Reading a nanobody interface with a Sel1 repeat

The binder covered a largely helical face of a Sel1 repeat from Enterobacteriaceae, a surface of aromatic and aliphatic side chains bordered by loops and a few charges.

Target sequence: MTIRRPGISNRSSAISRTGYSEYWAGMLFLNGEQGFIEKNKQKALHWLNLSCTEGFDTGCEEFDKLTNG

Starting nanobody: QVQLQESGGGLVQAGGSLRLSCKASGIILSMGLITWYRQAPGKERELVALIIPDDEIYTVDSVKGRFTISRDNVQNTVYLEMNNLKPEDTAVYYCNAFSSRYPGQYWGQGTQVTVSS

Predicted starting complex, target first:
Amino acid sequence: MTIRRPGISNRSSAISRTGYSEYWAGMLFLNGEQGFIEKNKQKALHWLNLSCTEGFDTGCEEFDKLTNG
Amino acid sequence: QVQLQESGGGLVQAGGSLRLSCKASGIILSMGLITWYRQAPGKERELVALIIPDDEIYTVDSVKGRFTISRDNVQNTVYLEMNNLKPEDTAVYYCNAFSSRYPGQYWGQGTQVTVSS
Repeated sequence: MTIRRPGISNRSSAISRTGYSEYWAGMLFLNGEQGFIEKNKQKALHWLNLSCTEGFDTGCEEFDKLTNG
Repeated sequence: QVQLQESGGGLVQAGGSLRLSCKASGIILSMGLITWYRQAPGKERELVALIIPDDEIYTVDSVKGRFTISRDNVQNTVYLEMNNLKPEDTAVYYCNAFSSRYPGQYWGQGTQVTVSS
């Protein structure tokens, strides 16, 4: 979903490339952590979408996998 | 230069309290995913608590109700408040950060916590 990627034109330095911690938050809820964090697809999609719109391509890839099967 | 520095460890009696700090320089912890881990002698490193970018917190069952993670964005510091400490909590405590701004995973060097019975 390329329209949700804010940072492509700004990759040189002016705007921080963010979305990295959001990606890992998404993966946290996608995979869960036994006895600690329950898997939660809705939370995973939330964080992966934010990761994607912040400009982290891997977040977009994982979001697409979850929504497109 | 990116650094995470843990502090606040030490020797404490069972039932006591400590507050650990993880202070960052060279990166911003606001909106980061920050985790406290611990490693006791002869054991694998284990998760203890984490805070996610929107400040929601999680703690493992073995320390729930006794340990609390928090973030101070002004001081660029994450804390682990430990209450009702037990000998089983004896370990080196490490903070780990995934930054909101930069790719990479960052570790501190650890701070020793020793709980005597």

Numbering runs sequentially along each chain, not by an antibody scheme. Nothing was assayed: all structures and binding effects here are model predictions.

At the start, the binder's CDR2 lay against target Leu28, Phe29, Phe36, Ile37 and Trp47, with framework residues also reaching Phe36. CDR1 and CDR3 met the stretch around target Tyr20, Ser21 and Trp24. Each step was compared with the working design, the best so far. Replacements always refer to the binder.

1. Gly32→Ser lowered predicted affinity. This CDR1 position only grazed target Ser21 with either residue, but binder Pro53 lost its contacts with target Ser21 and Glu22. The added side chain may have shifted the neighbouring loop.

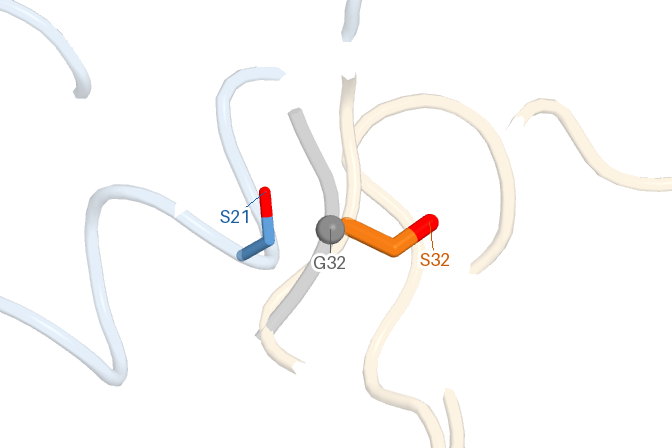
Gly32→Ser beside target Ser21, with the old side chain gray, the new one orange and target residues blue, as in all close-ups. Each close-up shows one of several predicted models, with close polar atoms joined by dashes; the text goes by what most predictions agree on, which may be fewer bonds.

2. With Phe98→Tyr, predicted affinity increased, and this became the working design. The CDR3 ring stayed against target Ser21 and Trp24 but left Tyr20, while binder Pro53 gained target Ala25. The new hydroxyl showed no hydrogen bond, so slightly better seating is only a possible explanation.

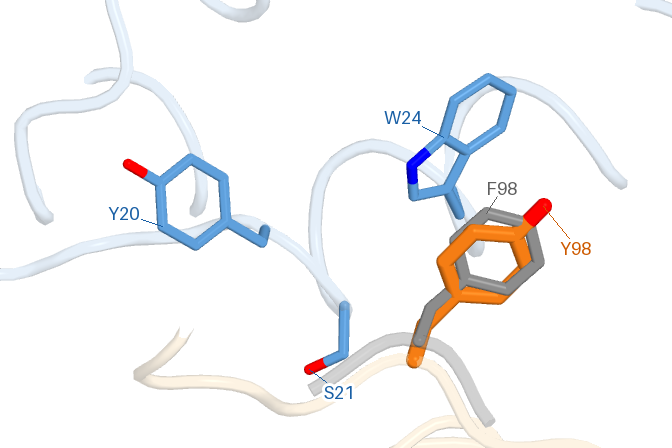
Phe98→Tyr with target Tyr20, Ser21 and Trp24.

3. Tyr58→Pro sent computed binding sharply down. In CDR2, the tyrosine had covered target Phe29, Phe36 and Ile37 and hydrogen-bonded to Lys43. Proline merely brushed Phe29, and contacts loosened as far away as CDR3. It could offer neither a broad ring nor a hydroxyl, and may also have strained the backbone.

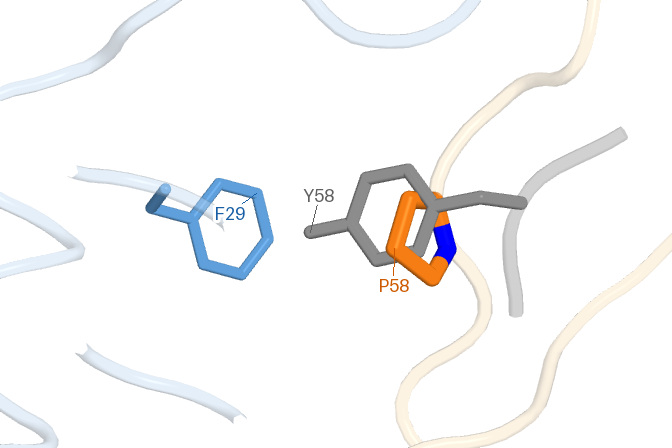
Tyr58→Pro near target Phe29, with the old binder laid onto the new pose.

4. For Ile52→Pro + Tyr58→Glu, predicted affinity was much lower. Pro52 kept target Trp47 but lost Phe29. Glu58 still touched Phe29 and formed a salt bridge with target Lys43, but gave up Phe36 and Ile37, and binder Glu56 lost its own bridge to that lysine. Trading one ion pair for another probably could not repay the lost hydrophobic contact.

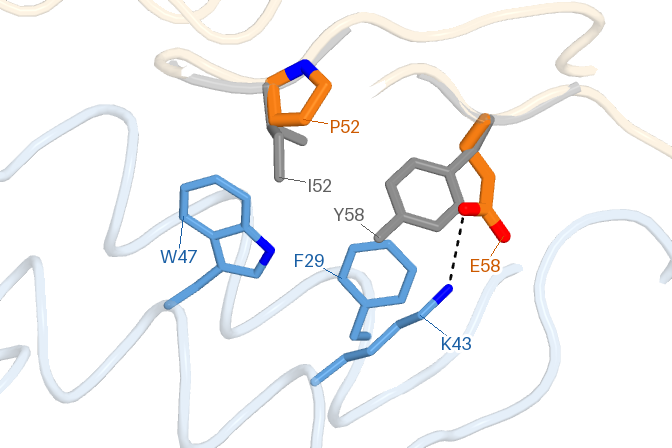
Ile52→Pro + Tyr58→Glu with target Phe29, Lys43 and Trp47, the old binder laid onto the new pose.

5. The predicted effect of Glu56→Tyr was strongly negative. The CDR2 glutamate had paired with target Lys43, which a neutral ring cannot do in the same way. The variant could not be placed reliably on the target, so the importance of that charge is an inference.

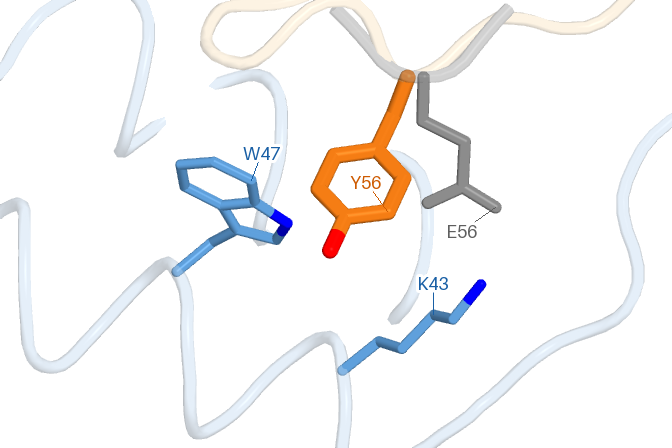
Glu56→Tyr near target Lys43 and Trp47, with the variant laid onto the earlier design's pose.

6. Pro53→Ala greatly decreased predicted affinity. Proline had nestled among target Ser21, Glu22, Ala25 and Trp47, whereas the alanine variant had no dependable binding geometry. The proline ring plausibly both filled this niche and stiffened CDR2.

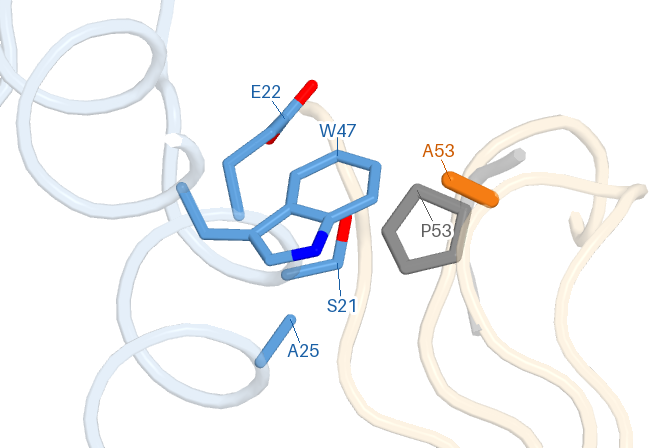
Pro53→Ala among target Ser21, Glu22, Ala25 and Trp47, with the variant laid onto the earlier design's pose.

7. After Asp54→Met + Tyr98→Trp, computed binding went far down. Asp54 had rested against target Trp47, and Tyr98 against Ser21 and Trp24. Both new side chains were bulkier and may have crowded the interface, but the modelled complex was too uncertain to show this.

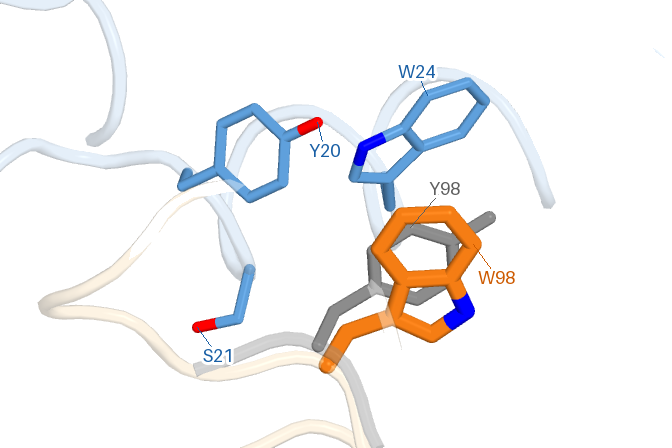
Tyr98→Trp with target Tyr20, Ser21 and Trp24.

8. Arg101→Lys left predicted affinity essentially unchanged, and arginine stayed. Backbone hydrogen bonds from binder positions 100 and 101 to target Thr18 disappeared, and lysine only skimmed target Arg17, Thr18 and Tyr20. Those bonds at the edge of CDR3 apparently contributed little.

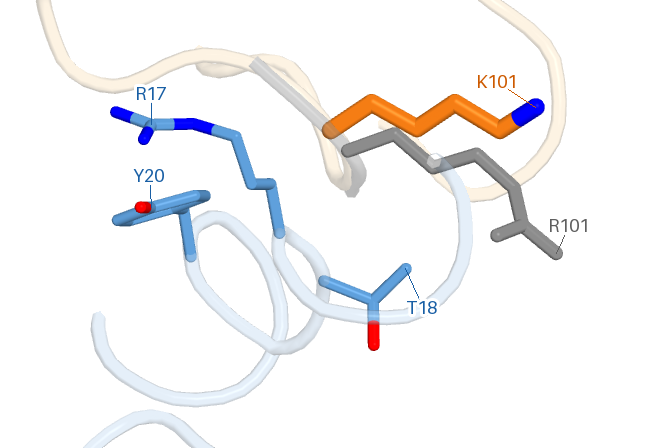
Arg101→Lys near target Arg17, Thr18 and Tyr20.

9. Asp54→Ser + Ser99→Gly + Ser100→Asn + Pro103→Phe had a negative predicted effect. Ser54 and Phe103 retained target Trp47 and Tyr20, respectively, and Asn100 hydrogen-bonded to target Thr18 and Ser21. However, position 99 lost its backbone bond to Ser21, and binder Pro53 and Tyr98 each shed a contact. Adding glycine while removing proline may have made CDR3 too flexible.

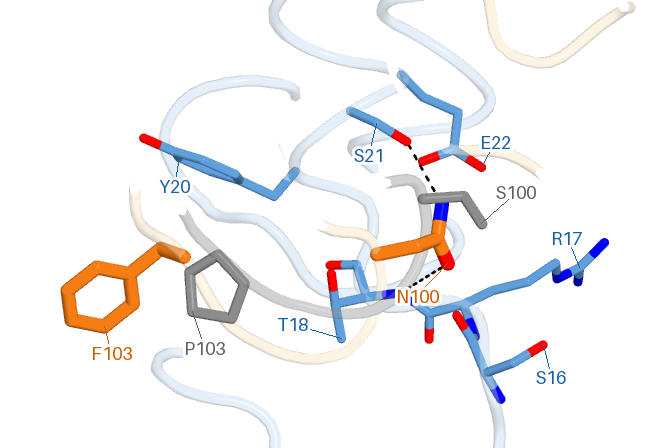
Ser100→Asn and Pro103→Phe along target Ser16 to Glu22.

10. With Leu33→Phe + Thr59→Met + Ser99→Arg + Pro103→Arg, predicted affinity was far lower. Leu33 had fitted against target Trp24 and Ala25, Ser99 had bonded to Ser21, Pro103 had met Tyr20, and Thr59 had scarcely reached Phe36. No trustworthy arrangement emerged for the variant. Added bulk may have been responsible, but no single replacement can be blamed.

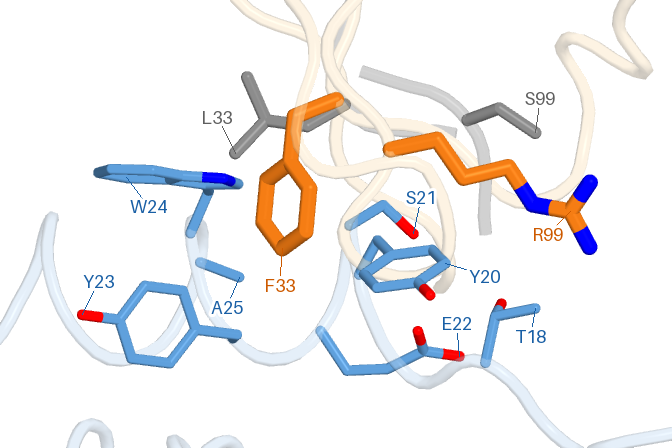
Leu33→Phe and Ser99→Arg near target Tyr20, Ser21, Trp24 and Ala25, with the variant laid onto the earlier design's pose.

11. Ile28→Leu + Ile52→Leu + Ser100→Asn + Arg101→Glu raised predicted affinity, and all were carried forward. Position 28 remained off the interface, and Leu52 preserved contact with target Phe29 and Trp47. Asn100 hydrogen-bonded to the target backbone at Thr18 and Gly19 and also to Ser21 and Glu22, while Glu101 lay against target Ser16. An amide both donates and accepts hydrogen bonds, which may have offset the loss of binder Ser99's bond to Ser21, though its contribution was not isolated.

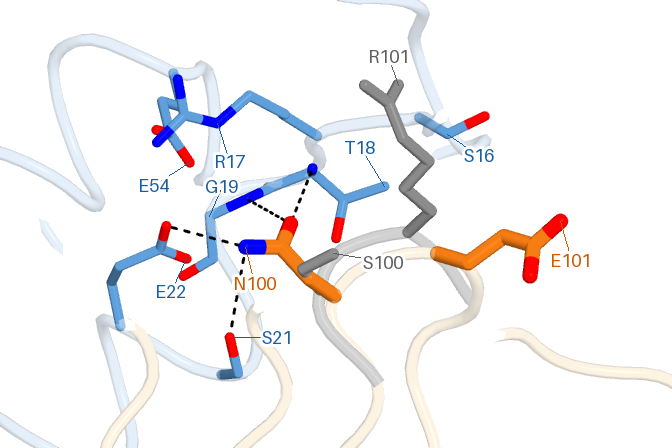
Ser100→Asn and Arg101→Glu along target Ser16 to Glu22, with the old binder laid onto the new pose.

12. Computed binding went up with Ile57→Thr + Tyr102→Pro, and both joined the working design. Neither position touched the target consistently, before or after. Binder Asn100, however, exchanged its bonds to target Thr18 for bonds to the backbone of Tyr20 and Ser21. The effect was presumably indirect, perhaps through proline shaping CDR3.

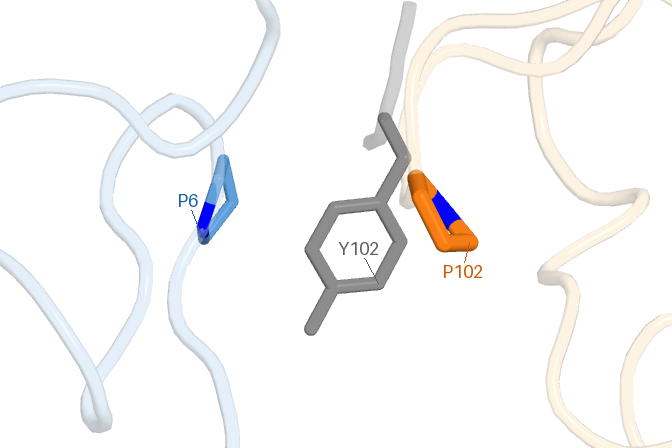
Tyr102→Pro with target Pro6.

13. Asn100→Asp + Glu101→Tyr decreased predicted affinity. Aspartate kept the bonds to target Tyr20 and Ser21, but put a negative charge beside target Glu22, where asparagine had made a hydrogen bond. Tyr101 lost even the faint touch on target Ser16. Charge repulsion is a likely contributor.

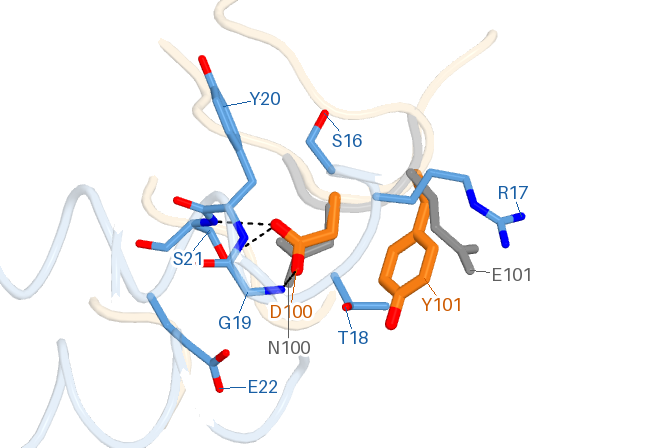
Asn100→Asp + Glu101→Tyr along target Ser16 to Glu22.

14. Predicted affinity was lower for Leu52→Ile + Tyr98→Phe + Glu101→Tyr + Gln105→Glu. Ile52 kept target Phe29 and Trp47, and Phe98 matched the tyrosine, which by then touched target Tyr20, Ser21 and Trp24. Positions 101 and 105 remained peripheral. The contacts did not explain the decline, although it agreed with the preference for tyrosine in step 2.

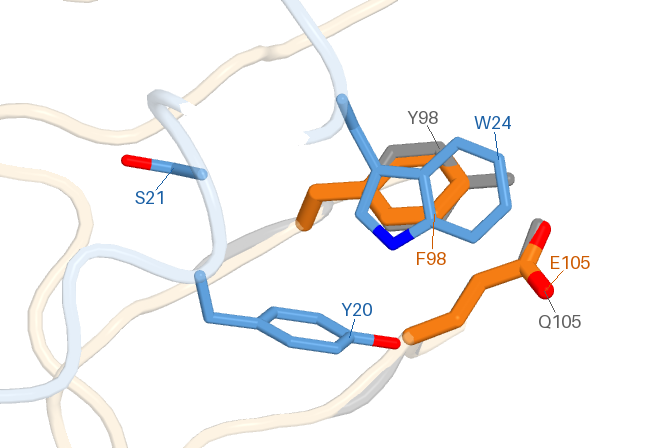
Tyr98→Phe and Gln105→Glu with target Tyr20, Ser21 and Trp24, the old binder laid onto the new pose.

15. Tyr98→Gly + Asn100→Asp had a large negative predicted effect. Without a ring, position 98 lost target Trp24 and hardly reached Tyr20 or Ser21. Asp100 bonded to the target backbone at Gly19 and Tyr20, but no longer to Ser21 or Glu22. Binder Met31 and Pro103 also lost contacts, suggesting that the ring had supported its surroundings.

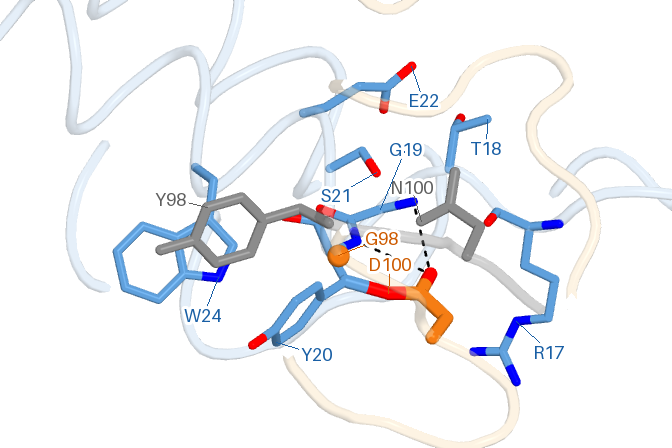
Tyr98→Gly + Asn100→Asp with target Arg17 to Glu22 and Trp24.

16. Under Tyr98→Phe + Asn100→Ser + Glu101→Arg + Pro103→Ile, computed binding went down steeply. Phe98 lost target Ser21, Ile103 kept Tyr20 but lost Thr18, and Arg101 only grazed Thr18. The shorter Ser100 retained just the hydrogen bond to the target's Tyr20 backbone. A thinner polar network probably contributed.

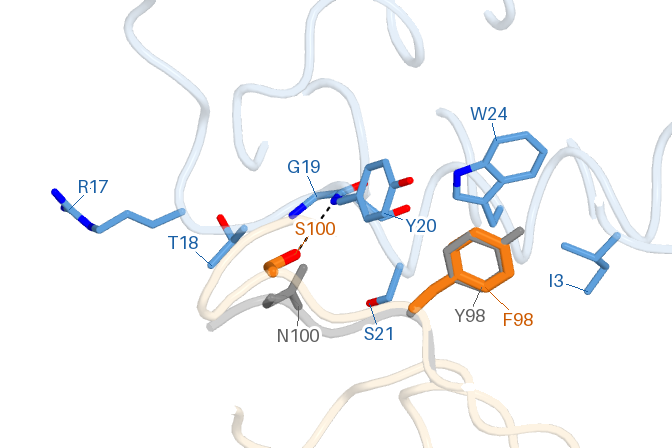
Asn100→Ser and Tyr98→Phe near target Arg17 to Ser21 and Trp24, with the old binder laid onto the new pose.

17. Thr59→Ile + Glu101→Asp made no appreciable difference to predicted affinity and was not kept. Position 59 still only brushed target Phe36, and the shorter acid at 101 lost its marginal contact with target Ser16. Both sites appeared to lie on a tolerant rim.

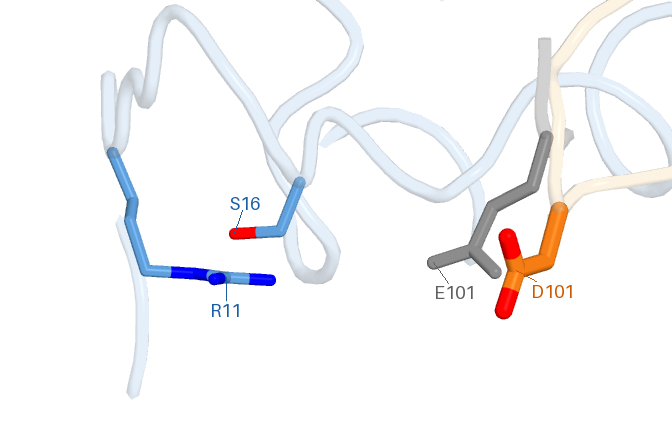
Glu101→Asp near target Arg11 and Ser16.

18. With Tyr98→Ser + Ser99→Asp + Gly104→Thr + Gln105→Phe, predicted affinity decreased greatly. Ser98 hydrogen-bonded to target Ser21 but abandoned Tyr20 and Trp24, which Phe105 now contacted. Asp99 and Thr104 stayed marginal, while binder Met31, Leu47 and Leu50 lost contacts. A ring supplied from elsewhere in CDR3 seemingly could not stand in for Tyr98.

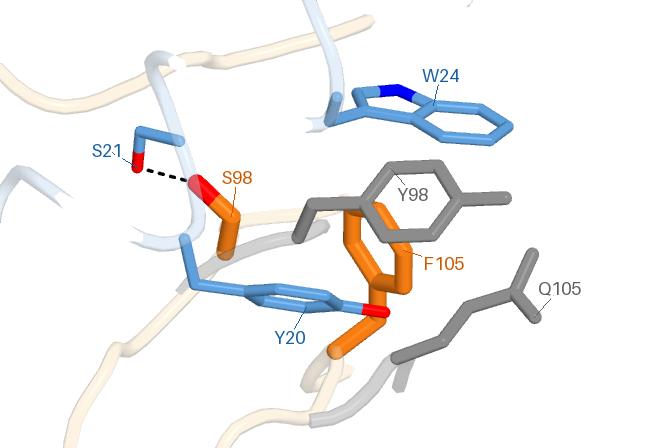
Tyr98→Ser and Gln105→Phe with target Tyr20, Ser21 and Trp24.

The best design overall came from step 12 and carried Ile28→Leu + Ile52→Leu + Ile57→Thr + Phe98→Tyr + Ser100→Asn + Arg101→Glu + Tyr102→Pro. Its predicted affinity was much higher than at the start, and its interface was modelled with confidence.

Final nanobody: QVQLQESGGGLVQAGGSLRLSCKASGILLSMGLITWYRQAPGKERELVALILPDDETYTVDSVKGRFTISRDNVQNTVYLEMNNLKPEDTAVYYCNAYSNEPPGQYWGQGTQVTVSS

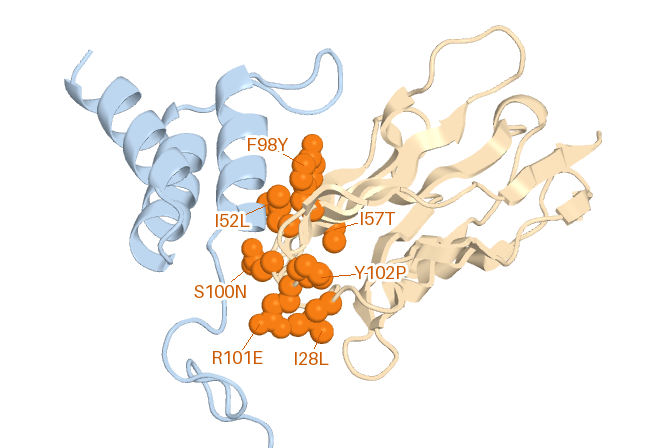
The whole final complex, with the target pale blue, the binder pale orange and side chains that differ from the start shown as orange spheres.

The predictions favored broad hydrophobic cover of this target, joined to well-placed polar groups. In CDR2, that meant Tyr58 across target Phe29, Phe36 and Ile37, an aliphatic residue at 52 against Phe29 and Trp47, Pro53 in the niche by Ala25, and acidic Glu56 facing Lys43. In CDR3, they favored Tyr98 against target Tyr20, Ser21 and Trp24 and, on evidence from combined replacements only, a neutral amide at 100 beside Ser21 and Glu22. Binder positions 59 and 101 tolerated modest changes.

The predictions argued against serine in place of binder Gly32 and against removing the Tyr58 ring, the Pro53 ring or the Glu56 charge. Less directly, they also disfavored shrinking or enlarging the residue at 98 and placing an acid next to target Glu22.